Side-chain substitutions in a nanobody directed at ribosome-binding factor A

The site on ribosome-binding factor A, here from a Gammaproteobacteria bacterium, sets acidic and neutral polar groups beside nonpolar patches on helices and loops. A binder must cover the nonpolar surface while compensating the polar groups for any water it displaces. All structures described here are models, and every verdict on binding comes from computation rather than measurement.

Target sequence: MPKEYGRNRRVADVIQRELASLIQKYVQDAGSGLITISTIDVSPDLRNARIYVTCMGNQLAKETIINDLNELAGQFRHELAQTSTMRSVPKLDFRFDTALERANHLTSLIDSLHNEKKDGS

Starting nanobody (VHH): QVQLQESGGGLVQAGGSLRLSCAASGSIGRIISMGWYRQAPGKEREFVAAITRRGVTNYADSVKGRFTISRDNAKNTVYLQMNSLKPEDTAVYYCAVYILRGRLQFYWGQGTQVTVSS

Co-folded model of the target and the binder:
């Protein structure tokens, strides 16, 4: 595979490790229960990351949990910028990991590969 | 410590309205979201409505179109306007507050009784 084809995967791996730690630090033992990152999709231009999560044992409604995580997205991005070696941290957008969301993600990824764009500047 | 002051509950006839409020005070840091849950006798506590600091709302299906959640960030207060009340809305209503102070901390209020007579 081309080198640039794998770049967003590498960024996704870094975010997954670092963000899992931040979620554990900030969200542990809250009414959200156990939150687990399922997968992360980093856009080809490396500006956006979609974070798919699951939860178990939650007291809060799942939509409320997602809204709260997205409320914290700026804080998480700031923390990632302080502790990671990335030059630029993507914007974070949290969603529940459902079969429909995964199917939409795969379709969008396939479409972007067929429509290949220049790397961002 | 965090203190939650709930008010606005009471007895009302079906079709009536009530407005609940919940003010957070003390060492509250940054409020991430506030909301309302309710518990009827013999039932589990259930979600009613929530609102984030930025104003993103969500509601249980059973209350959509009848209840409106709102907030006053300067007063750290959440409101629940309950219109077209039904006997099935009878419950103890609990304020729920999610704050960031070093880490996320979740607090329940003491509850306020809402009783809707037919």
């Amino acid at each position: 595979m081309p080198k640039e084809y794998g770049r967003n995967r590498r960024v996704a791996d870094v975010i997954q490790r670092e963000l899992a730690s931040l979620i554990q630090k900030y969200v542990q033992d809250a009414g959200s229960g156990l939150i687990t990152i399922s997968t992360i999709d980093v856009s080809p231009d490396l500006r956006n990351a979609r974070i798919y999560v699951t939860c178990m044992g939650n007291q809060l409604a799942k939509e409320t949990i997602i809204n709260d995580l997205n409320e914290l997205a700026g804080q998480f991005r700031h923390e990632l910028a302080q502790t990671s070696t990335m030059r630029s941290v993507p914007k974070l957008d949290f969603r529940f990991d459902t079969a429909l969301e995964r199917a939409n993600h795969l379709t969008s990824l396939i479409d972007s590969l067929h429509n290949e764009k220049k790397d961002g500047s | 410590q965090v203190q939650l002051q709930e008010s606005g509950g009471g007895l009302v006839q079906a079709g009536g309205s009530l407005r609940l409020s919940c003010a957070a005070s003390g060492s509250i840091g940054r409020i991430i979201s506030m909301g309302w849950y309710r518990q009827a006798p013999g039932k589990e506590r259930e979600f009613v409505a929530a609102i984030t600091r930025r104003g993103v709302t969500n509601y249980a299906d059973s209350v959509k179109g009848r209840f409106t959640i709102s907030r006053d960030n300067a007063k750290n207060t959440v409101y629940l306007q309950m219109n077209s009340l039904k006997p099935e809305d009878t419950a103890v209503y609990y304020c729920a507050v999610y704050i960031l102070r070093g880490r996320l901390q979740f607090y329940w209020g003491q509850g306020t009784q809402v009783t809707v007579s037919s």

Residues are numbered sequentially along each chain, not by an antibody scheme. In the starting model, the binder's CDR1 and CDR2 meet the helical stretch from target E63 to L72, CDR3 reaches target Y26, V27 and A30, and framework residues Y37 and F47 rest on target L60 and A61, respectively. Each step is made on, and compared with, the baseline, meaning the best design so far.

Step 1. S33Y in CDR1 and R103V in CDR3 together give a large predicted loss. In the baseline, S33 hydrogen-bonds to target D68, while R103 only grazes target K25 and Y26. The variant cannot be placed on the target with confidence, so its contacts are unknown. Tyrosine moves the hydroxyl much farther from the backbone and valine removes a positive charge, but their effects cannot be separated. The starting design remains the baseline.

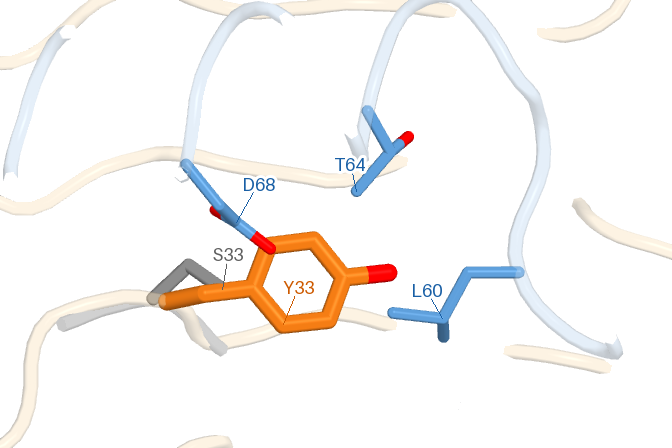
S33Y laid onto the baseline pose near target L60, T64 and D68, with the old side chain in gray, the new one in orange and target residues in blue. Throughout, dashed lines are the polar contacts of just the one model drawn; the text counts only contacts that most of the models share.

Step 2. With I32F in CDR1, predicted affinity falls sharply. I32 lies against target D68, E71 and L72, and no reliable pose emerges with phenylalanine in its place. Both residues are hydrophobic, so the rigid, larger ring may simply fit this part of the helix poorly. I32 is kept.

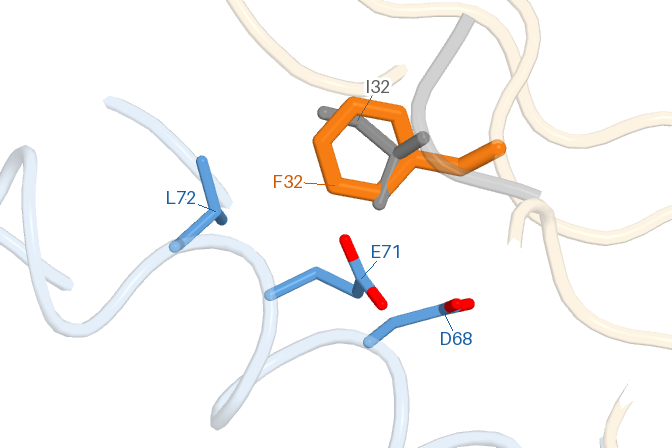
I32F beside target D68, E71 and L72.

Step 3. R103F in CDR3 is predicted to bind far worse, and is dropped. The arginine's marginal contact with target K25 and Y26 does not explain so large an effect, and the variant has no trustworthy pose. Both replacements tried here are nonpolar, which suggests that an exposed charged residue suits this position.

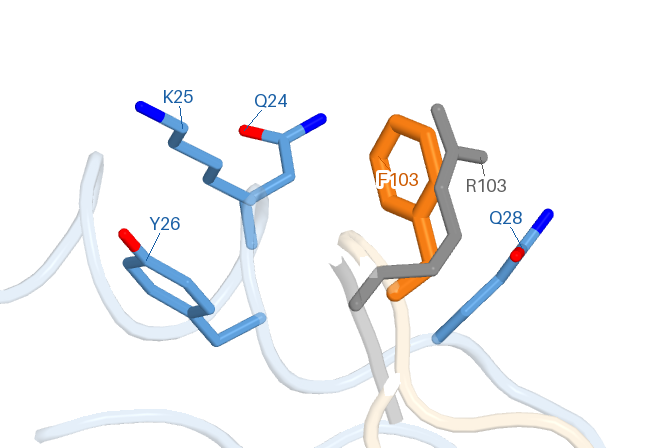
R103F near target Q24, K25, Y26 and Q28.

Step 4. The CDR1 substitution I32L makes the modelled interaction much weaker. Leucine matches isoleucine in size but branches one carbon farther out, and the model no longer settles on a binding mode. Taken with step 2, this suggests that packing on target D68, E71 and L72 depends on isoleucine's particular shape. The baseline stands.

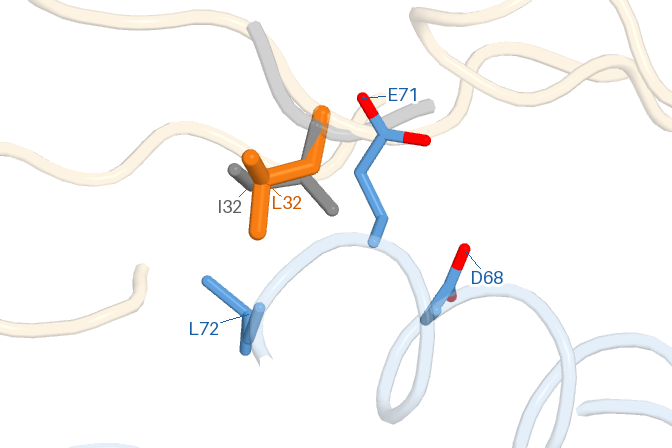
L32 of the I32L variant, laid onto the baseline pose beside target D68, E71 and L72.

Step 5. Combining L100T and G102K in CDR3 brings a steep fall in predicted affinity. L100 packs against the ring of target Y26, which G102 hardly reaches; the variant's placement is uncertain. Threonine offers less nonpolar surface, and lysine restricts a backbone that glycine leaves flexible. Either could be responsible, and neither is retained.

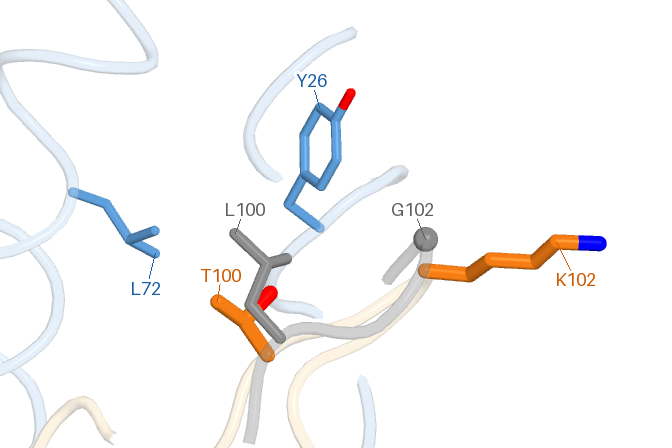
L100T and G102K with target Y26 and L72.

Step 6. R54H in CDR2 produces a large predicted loss and is not adopted. R54 packs on target E71, forms a salt bridge with it and hydrogen-bonds to the backbone of target N70; a further hydrogen bond to E71 involves the main chain. Histidine is shorter and mostly uncharged, so it may not reproduce this arrangement, although there is no dependable pose to confirm that.

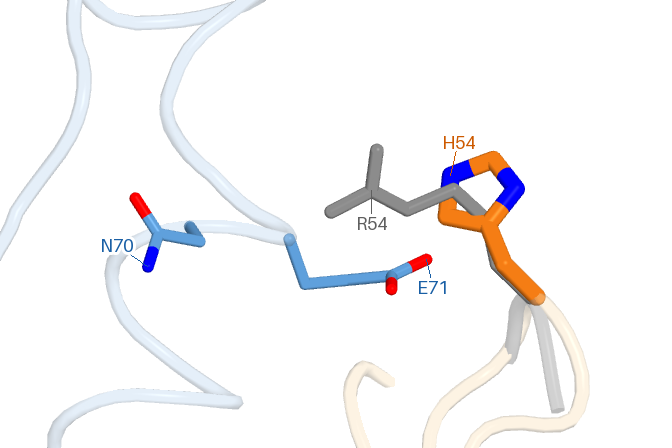
R54H overlaid on the baseline pose next to target N70 and E71.

Step 7. The modelled interaction gets much weaker with L104I in CDR3. L104 makes a backbone-to-backbone hydrogen bond with target Y26 and rests its side chain on target V27 and L72. The isoleucine variant yields no convincing complex. Branching next to the main chain could disturb both the packing and the backbone pairing, and leucine stays.

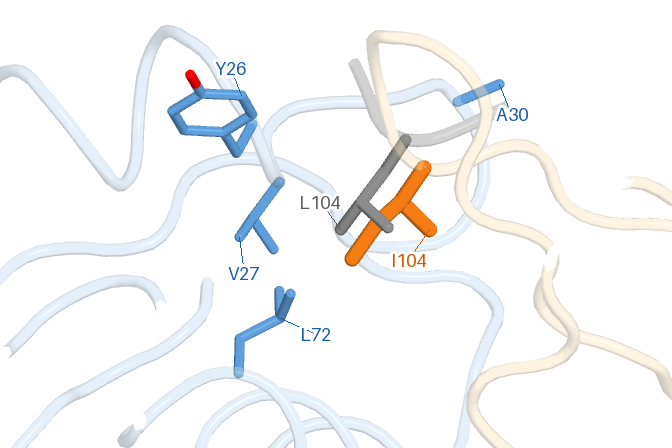
L104I among target Y26, V27, A30 and L72.

Step 8. The CDR2 variant R54W is predicted to bind far worse. Tryptophan offers a broad surface but no charge to pair with target E71, and its position on the target is unresolved. As with histidine, the ring appears to be a poor substitute for arginine's contacts around target N70 and E71 in this design. The baseline is unchanged.

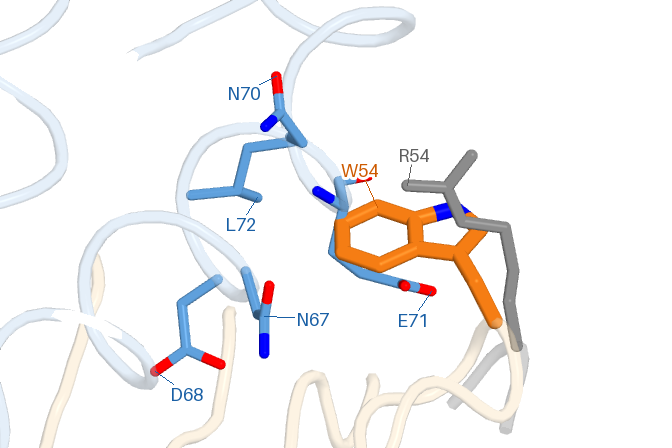
R54W superposed on the baseline pose along target N67, D68, N70, E71 and L72.

Step 9. S33V, alone in CDR1, lowers predicted affinity greatly and is discarded. Valine cannot donate the hydrogen bond that serine gives to target D68. No credible pose is obtained, but a nonpolar group pressed against a carboxylate would plausibly strip it of water and offer nothing in return.

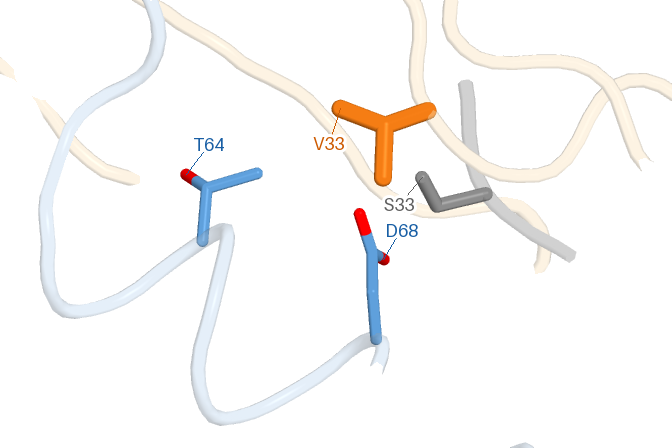
S33V near target T64 and D68.

Step 10. A large predicted loss follows T52F in CDR2. T52 packs on target N67 and hydrogen-bonds to target E71, serving both with a compact side chain. Phenylalanine removes the hydroxyl and adds considerable bulk, and either change could account for the lack of a well-defined complex. Threonine is retained.

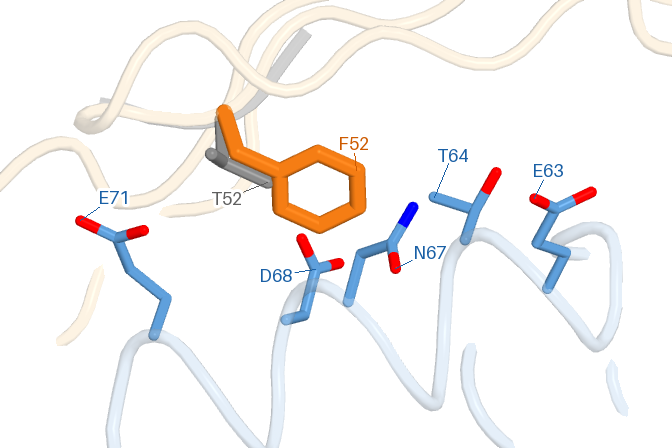
T52F laid onto the baseline pose beside target E63, T64, N67, D68 and E71.

Step 11. With T52H, the modelled interaction again gets much weaker, and the baseline holds. Histidine could in principle donate a hydrogen bond to target E71, yet this variant also lacks a reliable pose. The two results together suggest that there is little room for a ring against target N67, whether it is polar or not.

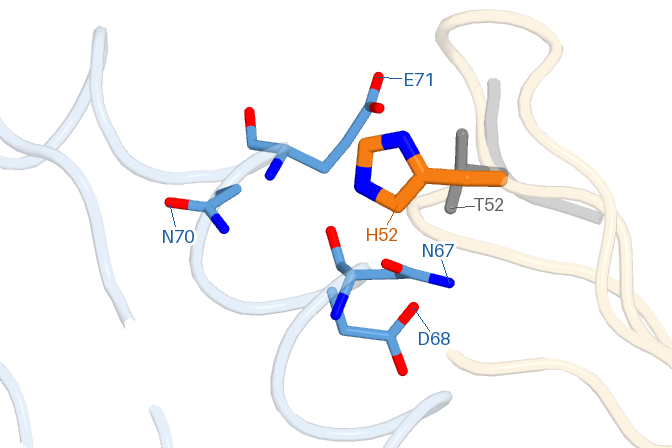
T52H overlaid on the baseline pose near target N67, D68, N70 and E71.

Step 12. Predicted affinity drops steeply for N58Y in CDR2. N58 lies against target E63 and hydrogen-bonds to target T64. Tyrosine can form hydrogen bonds too, but at a much longer reach, which probably does not suit this close approach to the helix. The variant cannot be confidently positioned and is set aside.

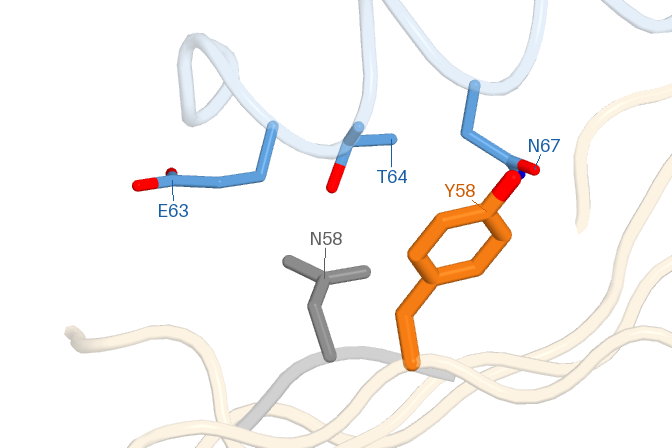
N58Y with target E63, T64 and N67.

Step 13. S33R in CDR1 is predicted to bind worse. The arginine exchanges serine's hydrogen bond to target D68 for a salt bridge and packs on target T64 and D68, while the binder's neighboring I32 loses its contact with D68. Pairing the charges from this position may come at the expense of adjacent packing. The starting design is still the baseline.

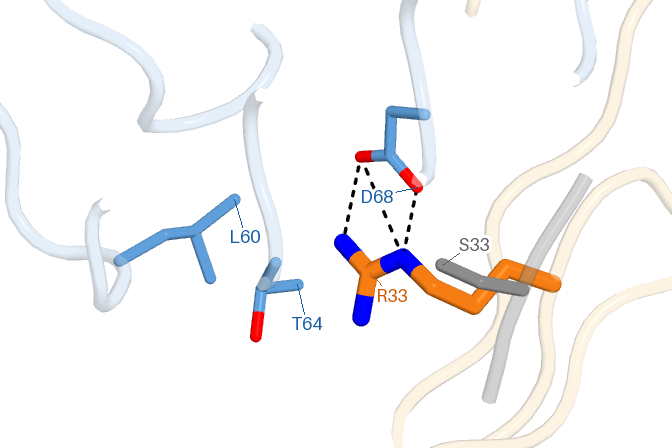
S33R beside target L60, T64 and D68.

Step 14. R53G in CDR2 and Y98N in CDR3 together give a large predicted gain. Position 53 surrenders its salt bridge with target E71, which the glycine scarcely touches. At position 98, tyrosine's packing on target A30 and D68 gives way to a hydrogen bond from asparagine to D68. The carboxylate may prefer an amide to a ring, and glycine may relax CDR2 while binder T52 and R54 continue to engage E71. Neither substitution is tested alone, so the credit belongs to the pair, which becomes part of the new baseline.

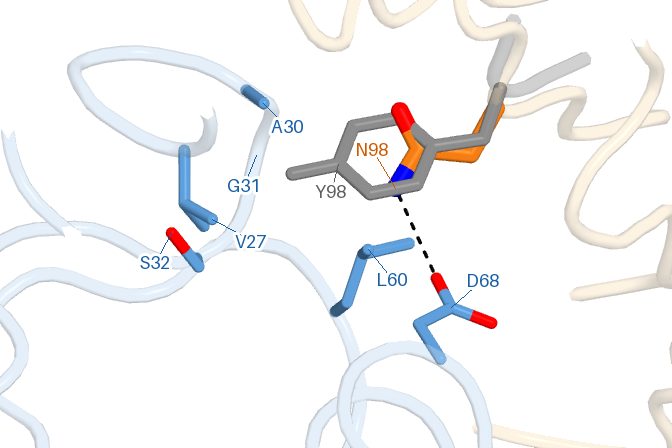
Y98N among target V27, A30, G31, S32, L60 and D68.

Step 15. On this baseline, the CDR1 pair I32R and S33N makes the modelled interaction much weaker. R32 forms a salt bridge with target E71 but lacks isoleucine's packing on target D68, while N33 preserves the hydrogen bond to D68. Binder L104 gains contact with D68. However, binder R30 loses its hydrogen bond to the E71 backbone, and binder A50 and R54 stop packing on target T64 and E71, respectively. The new salt bridge apparently cannot offset this wider loosening. The result agrees with a preference for I32, without isolating it, and the pair is rejected.

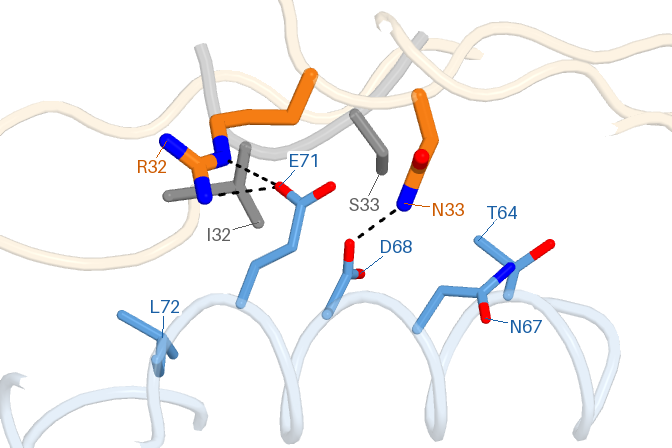
I32R and S33N along target T64, N67, D68, E71 and L72.

Step 16. Predicted affinity rises with F106L in CDR3. Phenylalanine touches target A30, G31, Q59 and L60 in the baseline, whereas leucine keeps only the contacts with the nonpolar A30 and L60. The contacts alone do not explain the gain, although a smaller, more flexible side chain may sit more easily between these loops. L106 is carried forward.

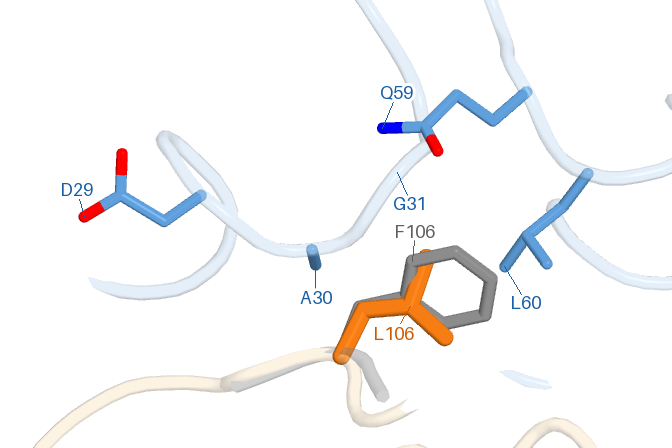
F106L near target D29, A30, G31, Q59 and L60.

Step 17. S33H in CDR1 with R54Y in CDR2 leaves predicted binding about the same. H33 maintains a hydrogen bond to target D68 and adds packing on target L60, T64 and D68. Y54 loses the salt bridge with target E71 but retains the packing and main-chain hydrogen bond, and binder R103 gains a hydrogen bond to the backbone of target Q28. Gains and losses may cancel. In this context, at least, position 33 accepts a larger donor and position 54 a ring, so neither serine's small size nor arginine's charge is an absolute requirement. The baseline keeps S33 and R54.

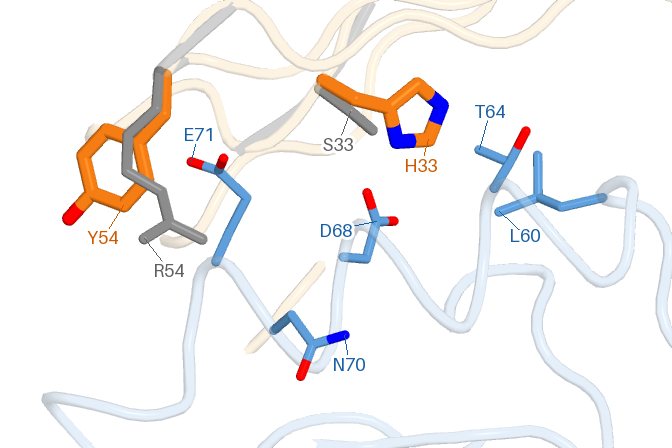
S33H and R54Y with target L60, T64, D68, N70 and E71.

Step 18. N98R in CDR3 makes the modelled interaction stronger and enters the baseline. N98 hydrogen-bonds to target D68 and to the backbone of target A30. Arginine preserves the A30 bond, forms a salt bridge with D68, adds a hydrogen bond to target S32 and packs on target L60 and D68. Binder R103 loses a salt bridge with target D29. Arginine's length and multiple donors probably let it link the acidic helix to the adjoining loops, which would outweigh that loss.

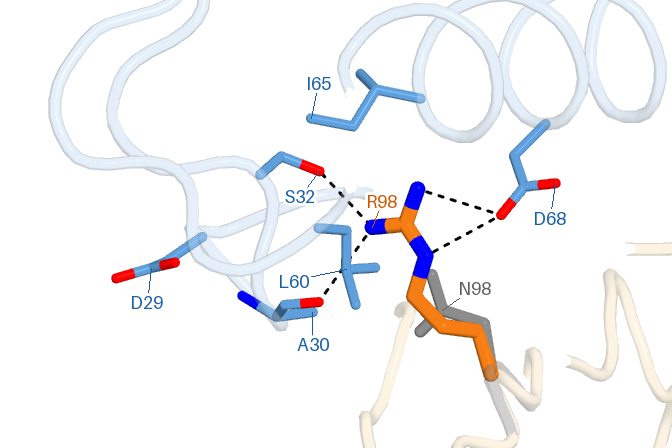
N98R among target D29, A30, S32, L60, I65 and D68.

The best design overall differs from the start by R53G, Y98R and F106L. It is predicted to bind far better, and its interface is modelled with confidence.

Final sequence: QVQLQESGGGLVQAGGSLRLSCAASGSIGRIISMGWYRQAPGKEREFVAAITGRGVTNYADSVKGRFTISRDNAKNTVYLQMNSLKPEDTAVYYCAVRILRGRLQLYWGQGTQVTVSS

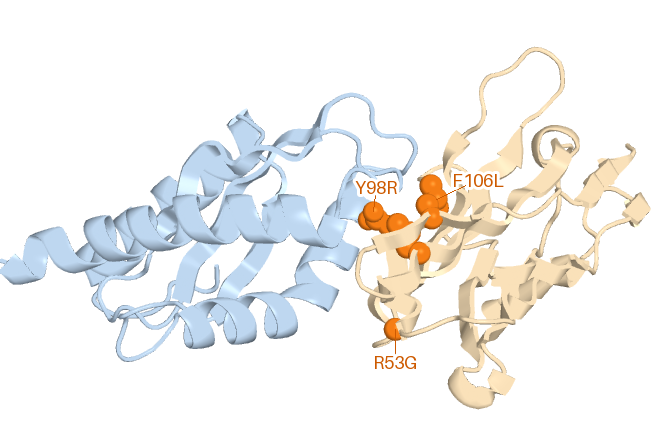
The final complex, with the target in pale blue, the binder in pale orange and side chains that differ from the start as orange spheres.

The predictions favor a binder that gives target D68 and E71 well-placed polar partners. D68 is best served by arginine at binder position 98, which also reaches the neighboring loops, and by a hydrogen-bond donor such as serine at 33. E71 is held by binder T52 and R54, with R30 bonding to its backbone. Compact binder residues line the rest of this helix: A50, V56 and N58 meet target E63, T64 and N67, and G53 accompanies the improved designs.

On nonpolar surfaces, the models favor specific aliphatic shapes: isoleucine at binder position 32 against target D68, E71 and L72, leucine at 104 on target V27 with its backbone paired to target Y26, and leucine at 106 on target A30 and L60. Framework residues Y37, F47 and W108 cover the target loop from Q59 to A61, and binder R103 rests on target Y26.

The predictions disfavor rings at binder positions 32, 52 and 58, nonpolar residues at 103, valine at 33, histidine or tryptophan alone at 54, and exchanges between leucine and isoleucine at 32 and 104. Several of these cautions rest on variants with no reliable pose, so their structural causes remain uncertain. Added positive charge is not favored in itself, despite the acidic helix: arginine brings a predicted gain at 98, but at 33, or at 32 alongside S33N, its salt bridge comes with lost packing and weaker predicted binding.